# Minibinder design against a transcriptional regulator

The target is a transcriptional regulator, or possibly one domain of it.

Target sequence: MPDDLFKALADPTRRTILDELTEQSGQTLFEICARLSMKHRLGISRQAVSQHLAVLEAAGLVETRREGRYKFHDLNTAPLRQITERWPTHDTPEPEERTP

Starting binder: SKEAKELYEFALREARETAREYEEKAAAGEDGSNPEEEAGLLFTIKKAASGFAGDESMRKLIRLIDEKGGEHPIKVIEAAAKVMRKFKDKHLN

The two are predicted to dock like this:
């Protein structure tokens, strides 16, 4: 596993960004900032979010594309396959668990 | 709605900050333009205004962004901040 993937996933803000992109892919920087501020109450600067996105992009978890003058950030989950290849999951329906 | 109001206030704050940052850089003799960020901000402003598209000033702002936002992004952002502030003061406070 490349260290870049685990470093990218370790930060709680970056995990929150990935959660938002899972819910809706194809967001501009300002849309991501708005969601972090409004839904997650994160007082994080635009510059810091941009740096987080660069880290996620370097790890392959975010890809950018342009449509006209707009730049969108898309979720890419392909690198996460490395985790399940290293520690395979069971292909079994998840049982409902109420208590330990 | 609360979410529409929050997006509106976020977009207004960012528009005012962007206009101010541009003016400060221009006064220092620097190129303050950042077309990628300006376009993303205009997209967000348009989304915020769309939450209040029952208002004529918001519809006019959306048209302005569509018609002039590509060629004159900073001027449109400055105009948006003024229109949005006026609407907020009248209807959202």
């Amino acid at each position: 596993m490349p260290d870049d993937l685990f470093k990218a996933l370790a930060d709680p803000t970056r995990r929150t960004i990935l959660d938002e992109l899972t819910e809706q892919s194809g967001q501009t920087l300002f849309e991501i900032c708005a969601r972090l501020s409004m839904k997650h109450r994160l007082g994080i600067s635009r510059q810091a979010v941009s740096q987080h996105l660069a880290v996620l992009e370097a790890a392959g978890l975010v890809e950018t594309r342009r449509e006209g003058r707009y730049k969108f950030h898309d979720l890419n989950t392909a690198p996460l396959r490395q985790i399940t290849e290293r520690w395979p999951t069971h292909d079994t329906p998840e049982p409902e668990e109420r208590t330990p | 709605s609360k979410e529409a109001k929050e997006l509106y206030e976020f977009a207004l704050r960012e528009a005012r900050e962007t206009a101010r940052e541009y003016e400060e850089k221009a006064a220092a003799g620097e190129d303050g333009s950042n077309p990628e960020e300006e376009a993303g901000l205009l997209f967000t402003i348009k989304k915020a205004a769309s939450g209040f598209a029952g208002d004529e000033s918001m519809r006019k702002l959306i048209r302005l962004i569509d018609e002039k936002g590509g060629e004159h992004p900073i001027k449109v952002i400055e105009a948006a901040a003024k229109v949005m502030r006026k609407f907020k003061d009248k209807h959202l406070n």

Every structure and effect on binding here is a computed prediction, presumably reasonable but not measured.

1. The binder takes isoleucine in place of Phe10, which rests on target Cys33, Ala34 and Ser37, and lysine in place of Leu41, which lies against target Phe30. With both introduced, the predicted complex is far weaker, and the starting design remains the incumbent. No reliable binding arrangement emerges, so new contacts cannot be assigned. Losing the ring or putting a charge against Phe30 could each be responsible.

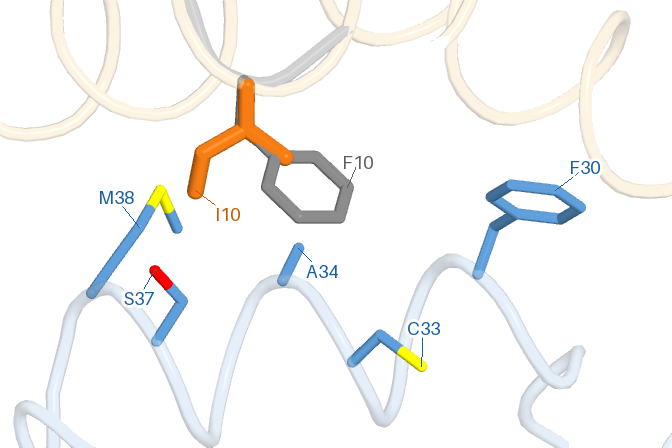
Isoleucine in place of Phe10, overlaid on the starting pose near target Cys33, Ala34 and Ser37, with the old side chain gray, the new one orange and target residues blue. The close-ups each come from a single predicted structure, whose polar contacts are dashed; some don't hold up in repeat predictions, and the text doesn't count them.

2. Aspartate goes in place of Glu36, which forms salt bridges with target Arg66 and Lys71, and leucine in place of Phe43, which contacts target Thr28, Glu31, Tyr70 and Phe72. The pair is predicted to enhance affinity greatly, and this mutant becomes the incumbent. Asp36 keeps the Arg66 bridge and rests against Lys71, while Leu43 retains Tyr70 and Phe72. Smaller side chains may seat the binder's second helix better, but neither mutation can be credited alone.

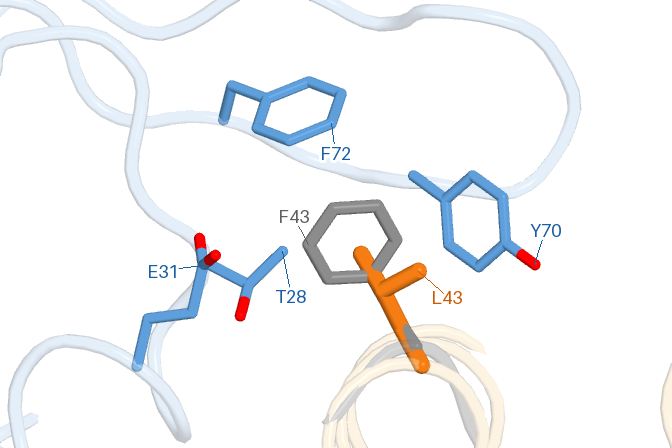
Leucine in place of Phe43, with target Thr28, Glu31, Tyr70 and Phe72.

3. This mutant has serine in place of Glu6, which touches target Met38 and pairs with Arg41, and glycine in place of Leu43, which meets target Tyr70 and Phe72. Prediction places it far below the incumbent. Ser6 keeps Met38 but loses the salt bridge, and Gly43 only grazes Tyr70. Either loss could matter, and glycine may also loosen the helix.

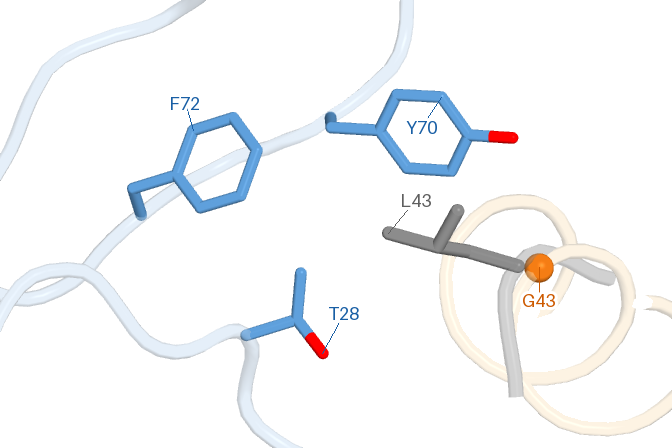
Glycine in place of Leu43, with target Thr28, Tyr70 and Phe72.

4. Glutamate goes in place of Gly40, where the binder's second helix skims target Thr28, Phe30 and Tyr70. The modelled complex is far weaker. Glu40 presses on all three and hydrogen-bonds to the backbone of target Lys71, but binder Glu37 loses target Leu29 and binder Leu43 loses target Phe72. The added side chain probably props the surfaces apart.

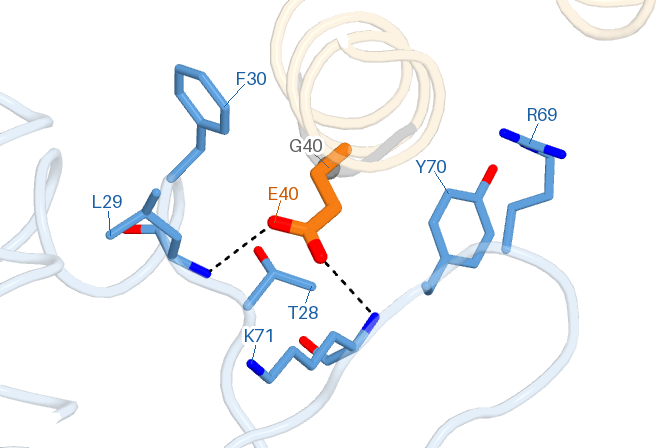
Glutamate in place of Gly40, with target Thr28, Phe30, Tyr70 and Lys71.

5. The binder's first helix takes phenylalanine in place of Leu7, which leans on target Met38. The mutation is predicted to reduce affinity. Phe7 keeps Met38 and also reaches target Ala34, so the contacts do not explain the decline.

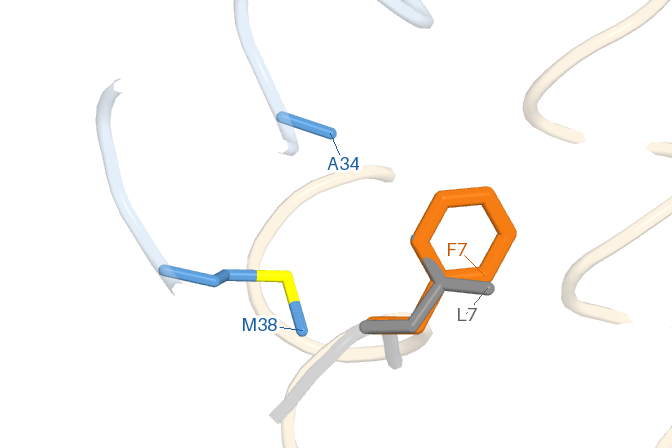
Phenylalanine in place of Leu7, with target Ala34 and Met38.

6. Alanine stands in place of Glu14, which touches target Phe30, and arginine in place of Leu43, which lies on target Tyr70 and Phe72. Computation puts the mutant about level with the incumbent, which stays. These contacts survive, Arg43 adds a salt bridge to target Glu31, and binder Phe10 gains Phe30. Arginine's long stem may substitute for leucine, though the two mutations could also offset each other.

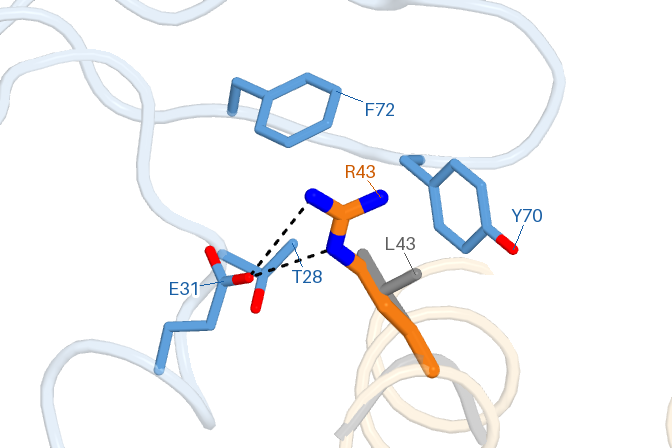
Arginine in place of Leu43, with target Glu31, Tyr70 and Phe72.

7. Leucine goes in place of both Phe10, which covers target Cys33, Ala34 and Ser37, and Ala39, which meets target Arg69 and Tyr70. The predicted complex is much weaker. Leu39 keeps the same partners, Leu10 holds only Ala34, and the backbone of binder Gly70 gains a hydrogen bond to Arg69. Reduced coverage of the target helix is a likely cause, although crowding by Leu39 is also possible.

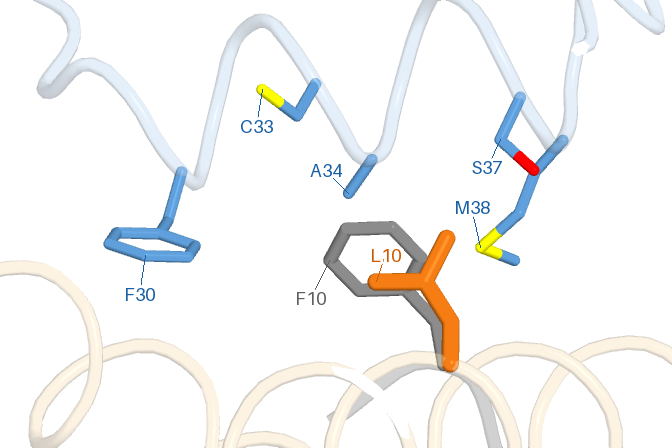
Leucine in place of Phe10, with target Cys33, Ala34 and Ser37.

8. The binder's first helix takes valine in place of Thr18, which just brushes target Phe30 and Arg46. The mutation is predicted to enhance affinity and joins Asp36 and Leu43 in the incumbent. Val18 makes the same faint contacts, which leaves the gain unexplained. Exchanging a hydroxyl for a methyl may suit the surroundings of Phe30.

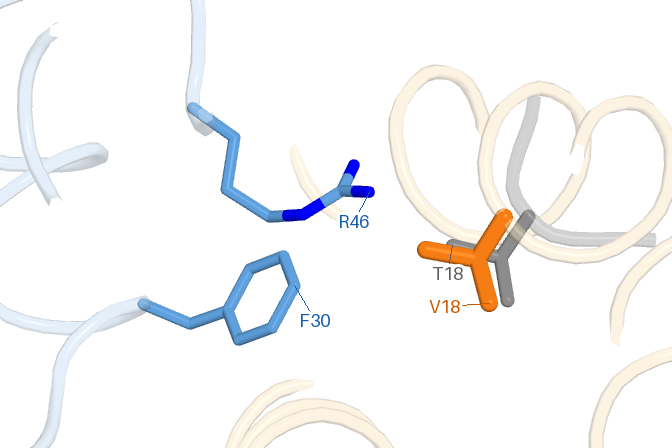
Valine in place of Thr18, with target Phe30 and Arg46.

9. The new incumbent receives glutamate in place of Gly40, still lightly touching target Thr28, Phe30 and Tyr70. Modelling ranks the mutant far lower. Glu40 contacts Thr28 and Phe30 and again bonds to the backbone of target Lys71. Binder Arg13 gains a hydrogen bond to target Ser37, but binder Asp36 no longer rests on Lys71. New hydrogen bonds apparently cannot repay the cost of crowding.

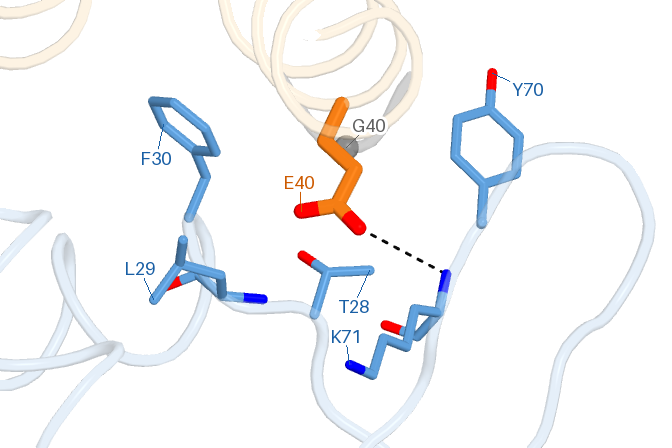
Glutamate in place of Gly40, with target Thr28, Phe30, Tyr70 and Lys71.

10. The binder's third helix takes alanine in place of Gly70, which scarcely reaches target Arg69. The predicted complex is about as tight as before, and the incumbent stays. Ala70 makes fuller contact with Arg69, but a methyl against this loop residue seems to add little.

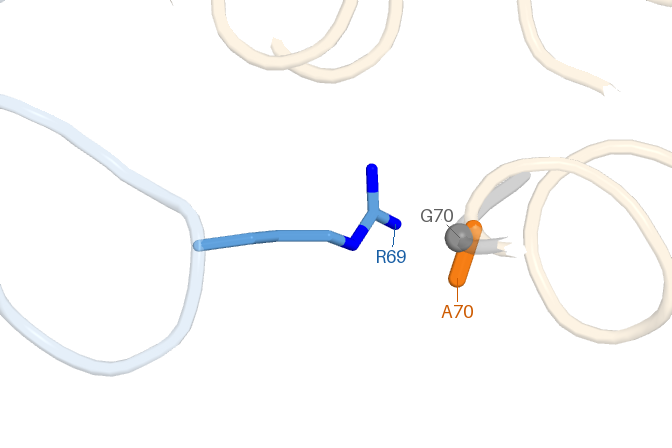
Alanine in place of binder Gly70, with target Arg69.

11. This mutant combines glutamate in place of Gly40 with phenylalanine in place of Thr44. Both old residues graze target Thr28 and Phe30, with the glycine also near Tyr70 and the threonine near Glu31. The pair is predicted to reduce affinity sharply. Phe44 lies on target Phe30, Glu31 and Ala34, while Glu40 meets target Phe30, Tyr70 and the Lys71 backbone. Binder Asp36 and Glu37 lose their packing against target Lys71 and Leu29, respectively. Glu40 alone could account for the decline.

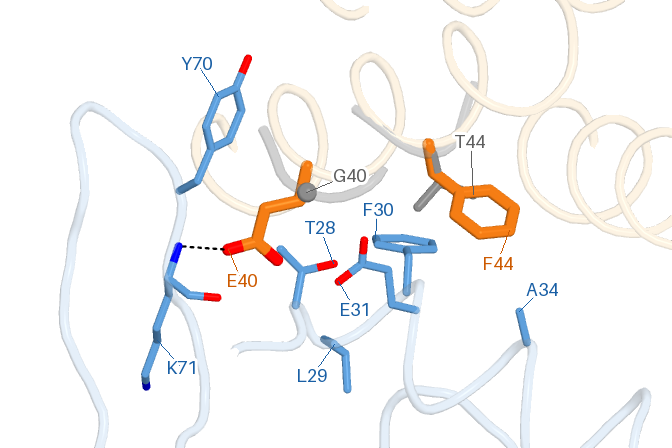
Glutamate in place of Gly40 and phenylalanine in place of Thr44, with target Phe30, Glu31, Ala34 and Tyr70.

12. Glutamine goes in place of Gly40, close to target Thr28, Phe30 and Tyr70, and glutamate in place of Leu43, which now rests on Tyr70 alone. Prediction puts the mutant far below the incumbent. Gln40 presses on glycine's three neighbours, while Glu43 hardly reaches Tyr70. Binder Asp36, Glu37 and Ala39 lose packing against target Lys71, Leu29 and Tyr70, respectively. Crowding is plausible again, perhaps compounded by negative charge near target Glu31.

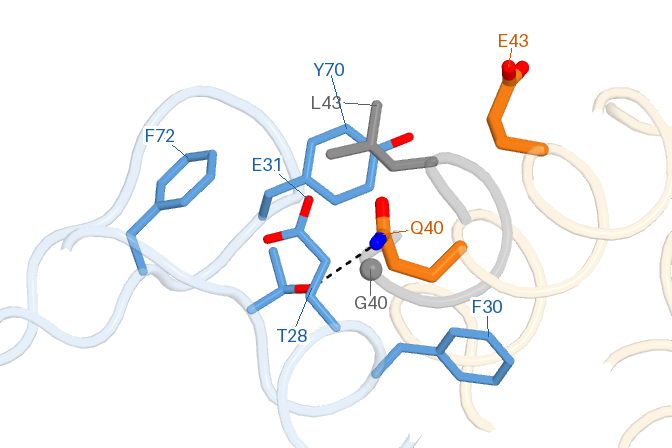
Glutamine in place of Gly40 and glutamate in place of Leu43, with target Thr28, Phe30, Glu31 and Tyr70.

13. Lysine stands in place of Leu43, which contacts target Tyr70, and phenylalanine in place of Thr44, which skims target Thr28, Phe30 and Glu31. The computed complex is weaker. Lys43 keeps Tyr70 and pairs with Glu31, and Phe44 meets target Phe30, Glu31 and Ala34, but binder Glu6 loses target Met38. The bulky ring may shift the binder, though its effect is not isolated.

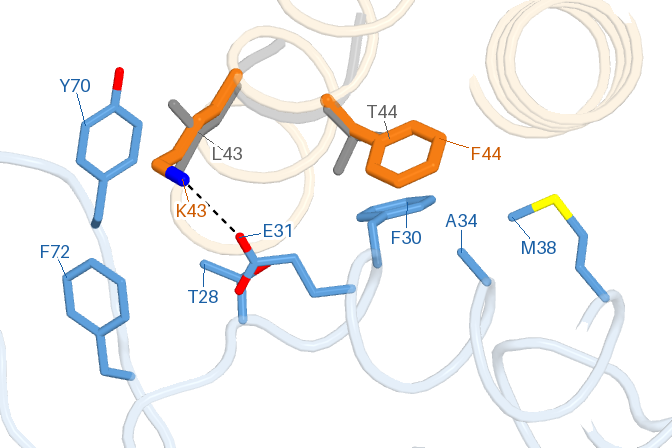
Lysine in place of Leu43 and phenylalanine in place of Thr44, with target Phe30, Glu31, Ala34 and Tyr70.

14. The binder takes tyrosine in place of Val18, which brushes target Phe30 and Arg46, and arginine in place of Ala39, which sits against target Arg69 and Tyr70. The pair is expected to reduce affinity. Tyr18 leans on Arg46, which loses its salt bridge to binder Glu14. Arg39 keeps alanine's partners but brings positive charge close to target Arg66. Either electrostatic change could be responsible.

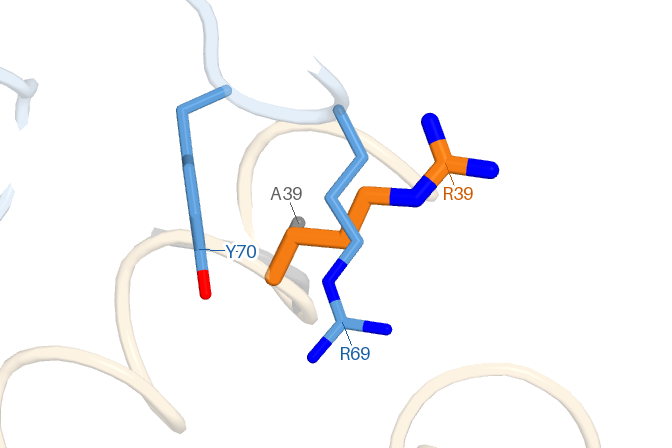
Arginine in place of Ala39, with target Arg69 and Tyr70.

15. Phenylalanine goes in place of Tyr8, a residue of the binder's first helix with no consistent target contact. Modelling places the mutant about level with the incumbent, which is retained. Phe8 makes no lasting contact either, suggesting that the hydroxyl matters little to the interface.

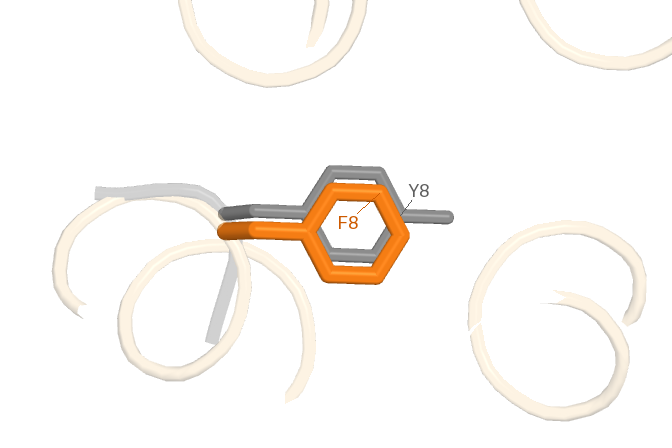
Phenylalanine in place of Tyr8, with no target residue near enough to draw.

16. This mutant has only glutamine in place of Gly40, which skims target Thr28, Phe30 and Tyr70. The predicted complex is far weaker. Gln40 contacts all three, while binder Asp36 and Glu37 again lose packing against target Lys71 and Leu29. Since glutamine is neutral, size is a likelier problem here than charge.

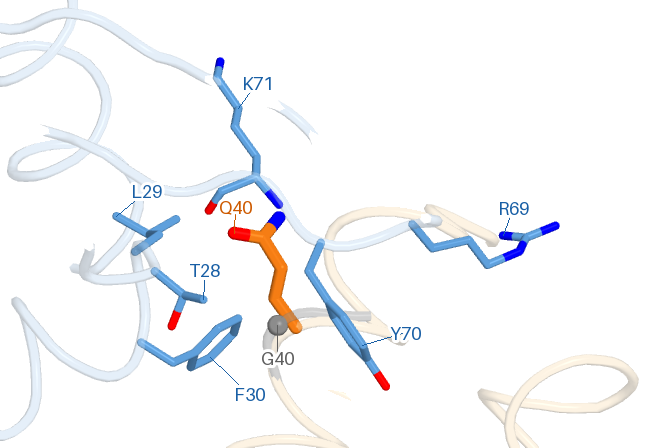
Glutamine in place of Gly40, with target Thr28, Phe30 and Tyr70.

17. Asparagine goes in place of Gly40, beside target Thr28, Phe30 and Tyr70, and glutamine in place of Arg85, on the binder's fourth helix without a regular target partner. The pair is predicted to reduce affinity greatly. Gln85 remains unengaged, while Asn40 touches Thr28 and bonds to the backbone of target Lys71. Binder Thr44 settles on Phe30, but binder Asp36 slips off Lys71 and binder Glu6 loses its bridge to target Arg41. Even asparagine appears too large for this gap.

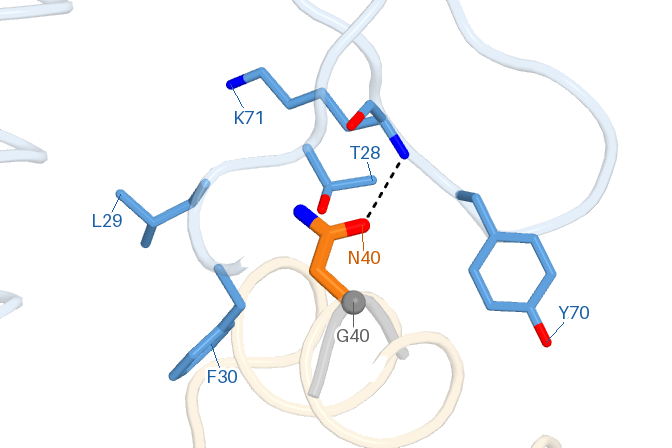
Asparagine in place of Gly40, with target Thr28, Phe30, Tyr70 and Lys71.

18. The binder takes histidine in place of Phe10, which spans target Cys33, Ala34 and Ser37. Computation ranks the mutant far below the incumbent. His10 keeps only Cys33 and Ala34. Binder Glu37 gains target Phe30, but binder Glu6 loses its bridge to target Arg41. A smaller, more polar ring probably covers this patch less well.

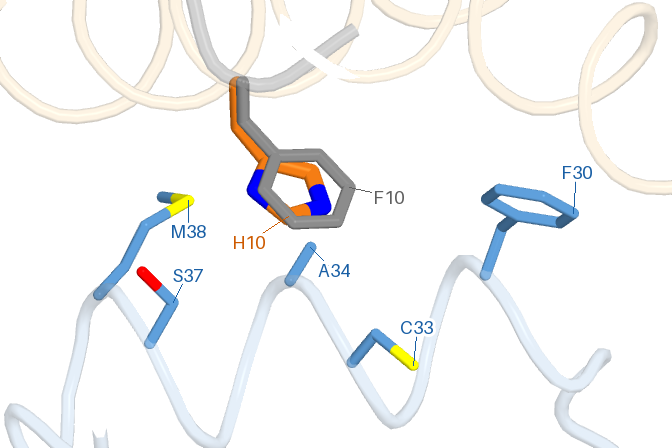
Histidine in place of Phe10, with target Cys33, Ala34 and Ser37.

The best design overall carries valine in place of Thr18, aspartate in place of Glu36 and leucine in place of Phe43. It is predicted to bind far better than the start, with a confidently modelled interface.

Final binder: SKEAKELYEFALREAREVAREYEEKAAAGEDGSNPDEEAGLLLTIKKAASGFAGDESMRKLIRLIDEKGGEHPIKVIEAAAKVMRKFKDKHLN

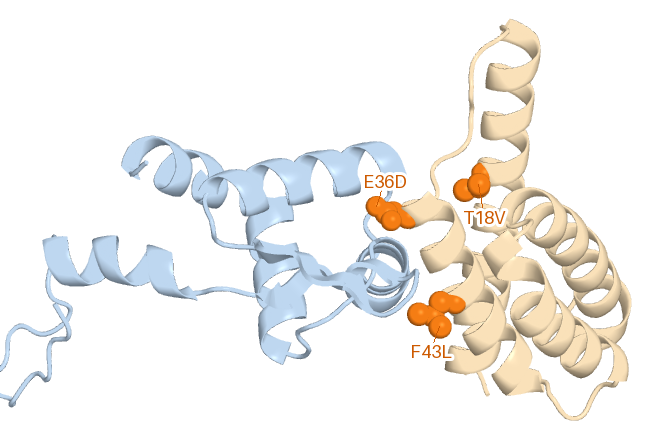
The final complex, with the target pale blue, the binder pale orange and side chains that differ from the start as orange spheres.

The predictions favor two binder helices lying close against the target. On the first, they prefer phenylalanine at position 10, over target Cys33, Ala34 and Ser37, leucine at 7, against Met38, and valine at 18. On the second, the clearest preference is glycine at 40, flanked by Ala39 against target Arg69 and Tyr70 and Leu41 against target Phe30. Position 43 appears to need a hydrocarbon surface for target Tyr70, supplied by leucine or perhaps arginine's stem.

Modelled salt bridges surround this core, though none is tested alone. Binder Glu6 pairs with target Arg41, binder Glu14, Glu21 and Glu37 with target Arg46, binder Asp36 with target Arg66, and binder Lys47 with target Glu31.

The predictions argue against bulk at binder position 40, even when it adds a hydrogen bond, against smaller or more polar residues at 10, and against phenylalanine at 7. Larger residues at 39 or 44, lysine at 41, and glycine or glutamate at 43 are also suspect, but appear only alongside other mutations.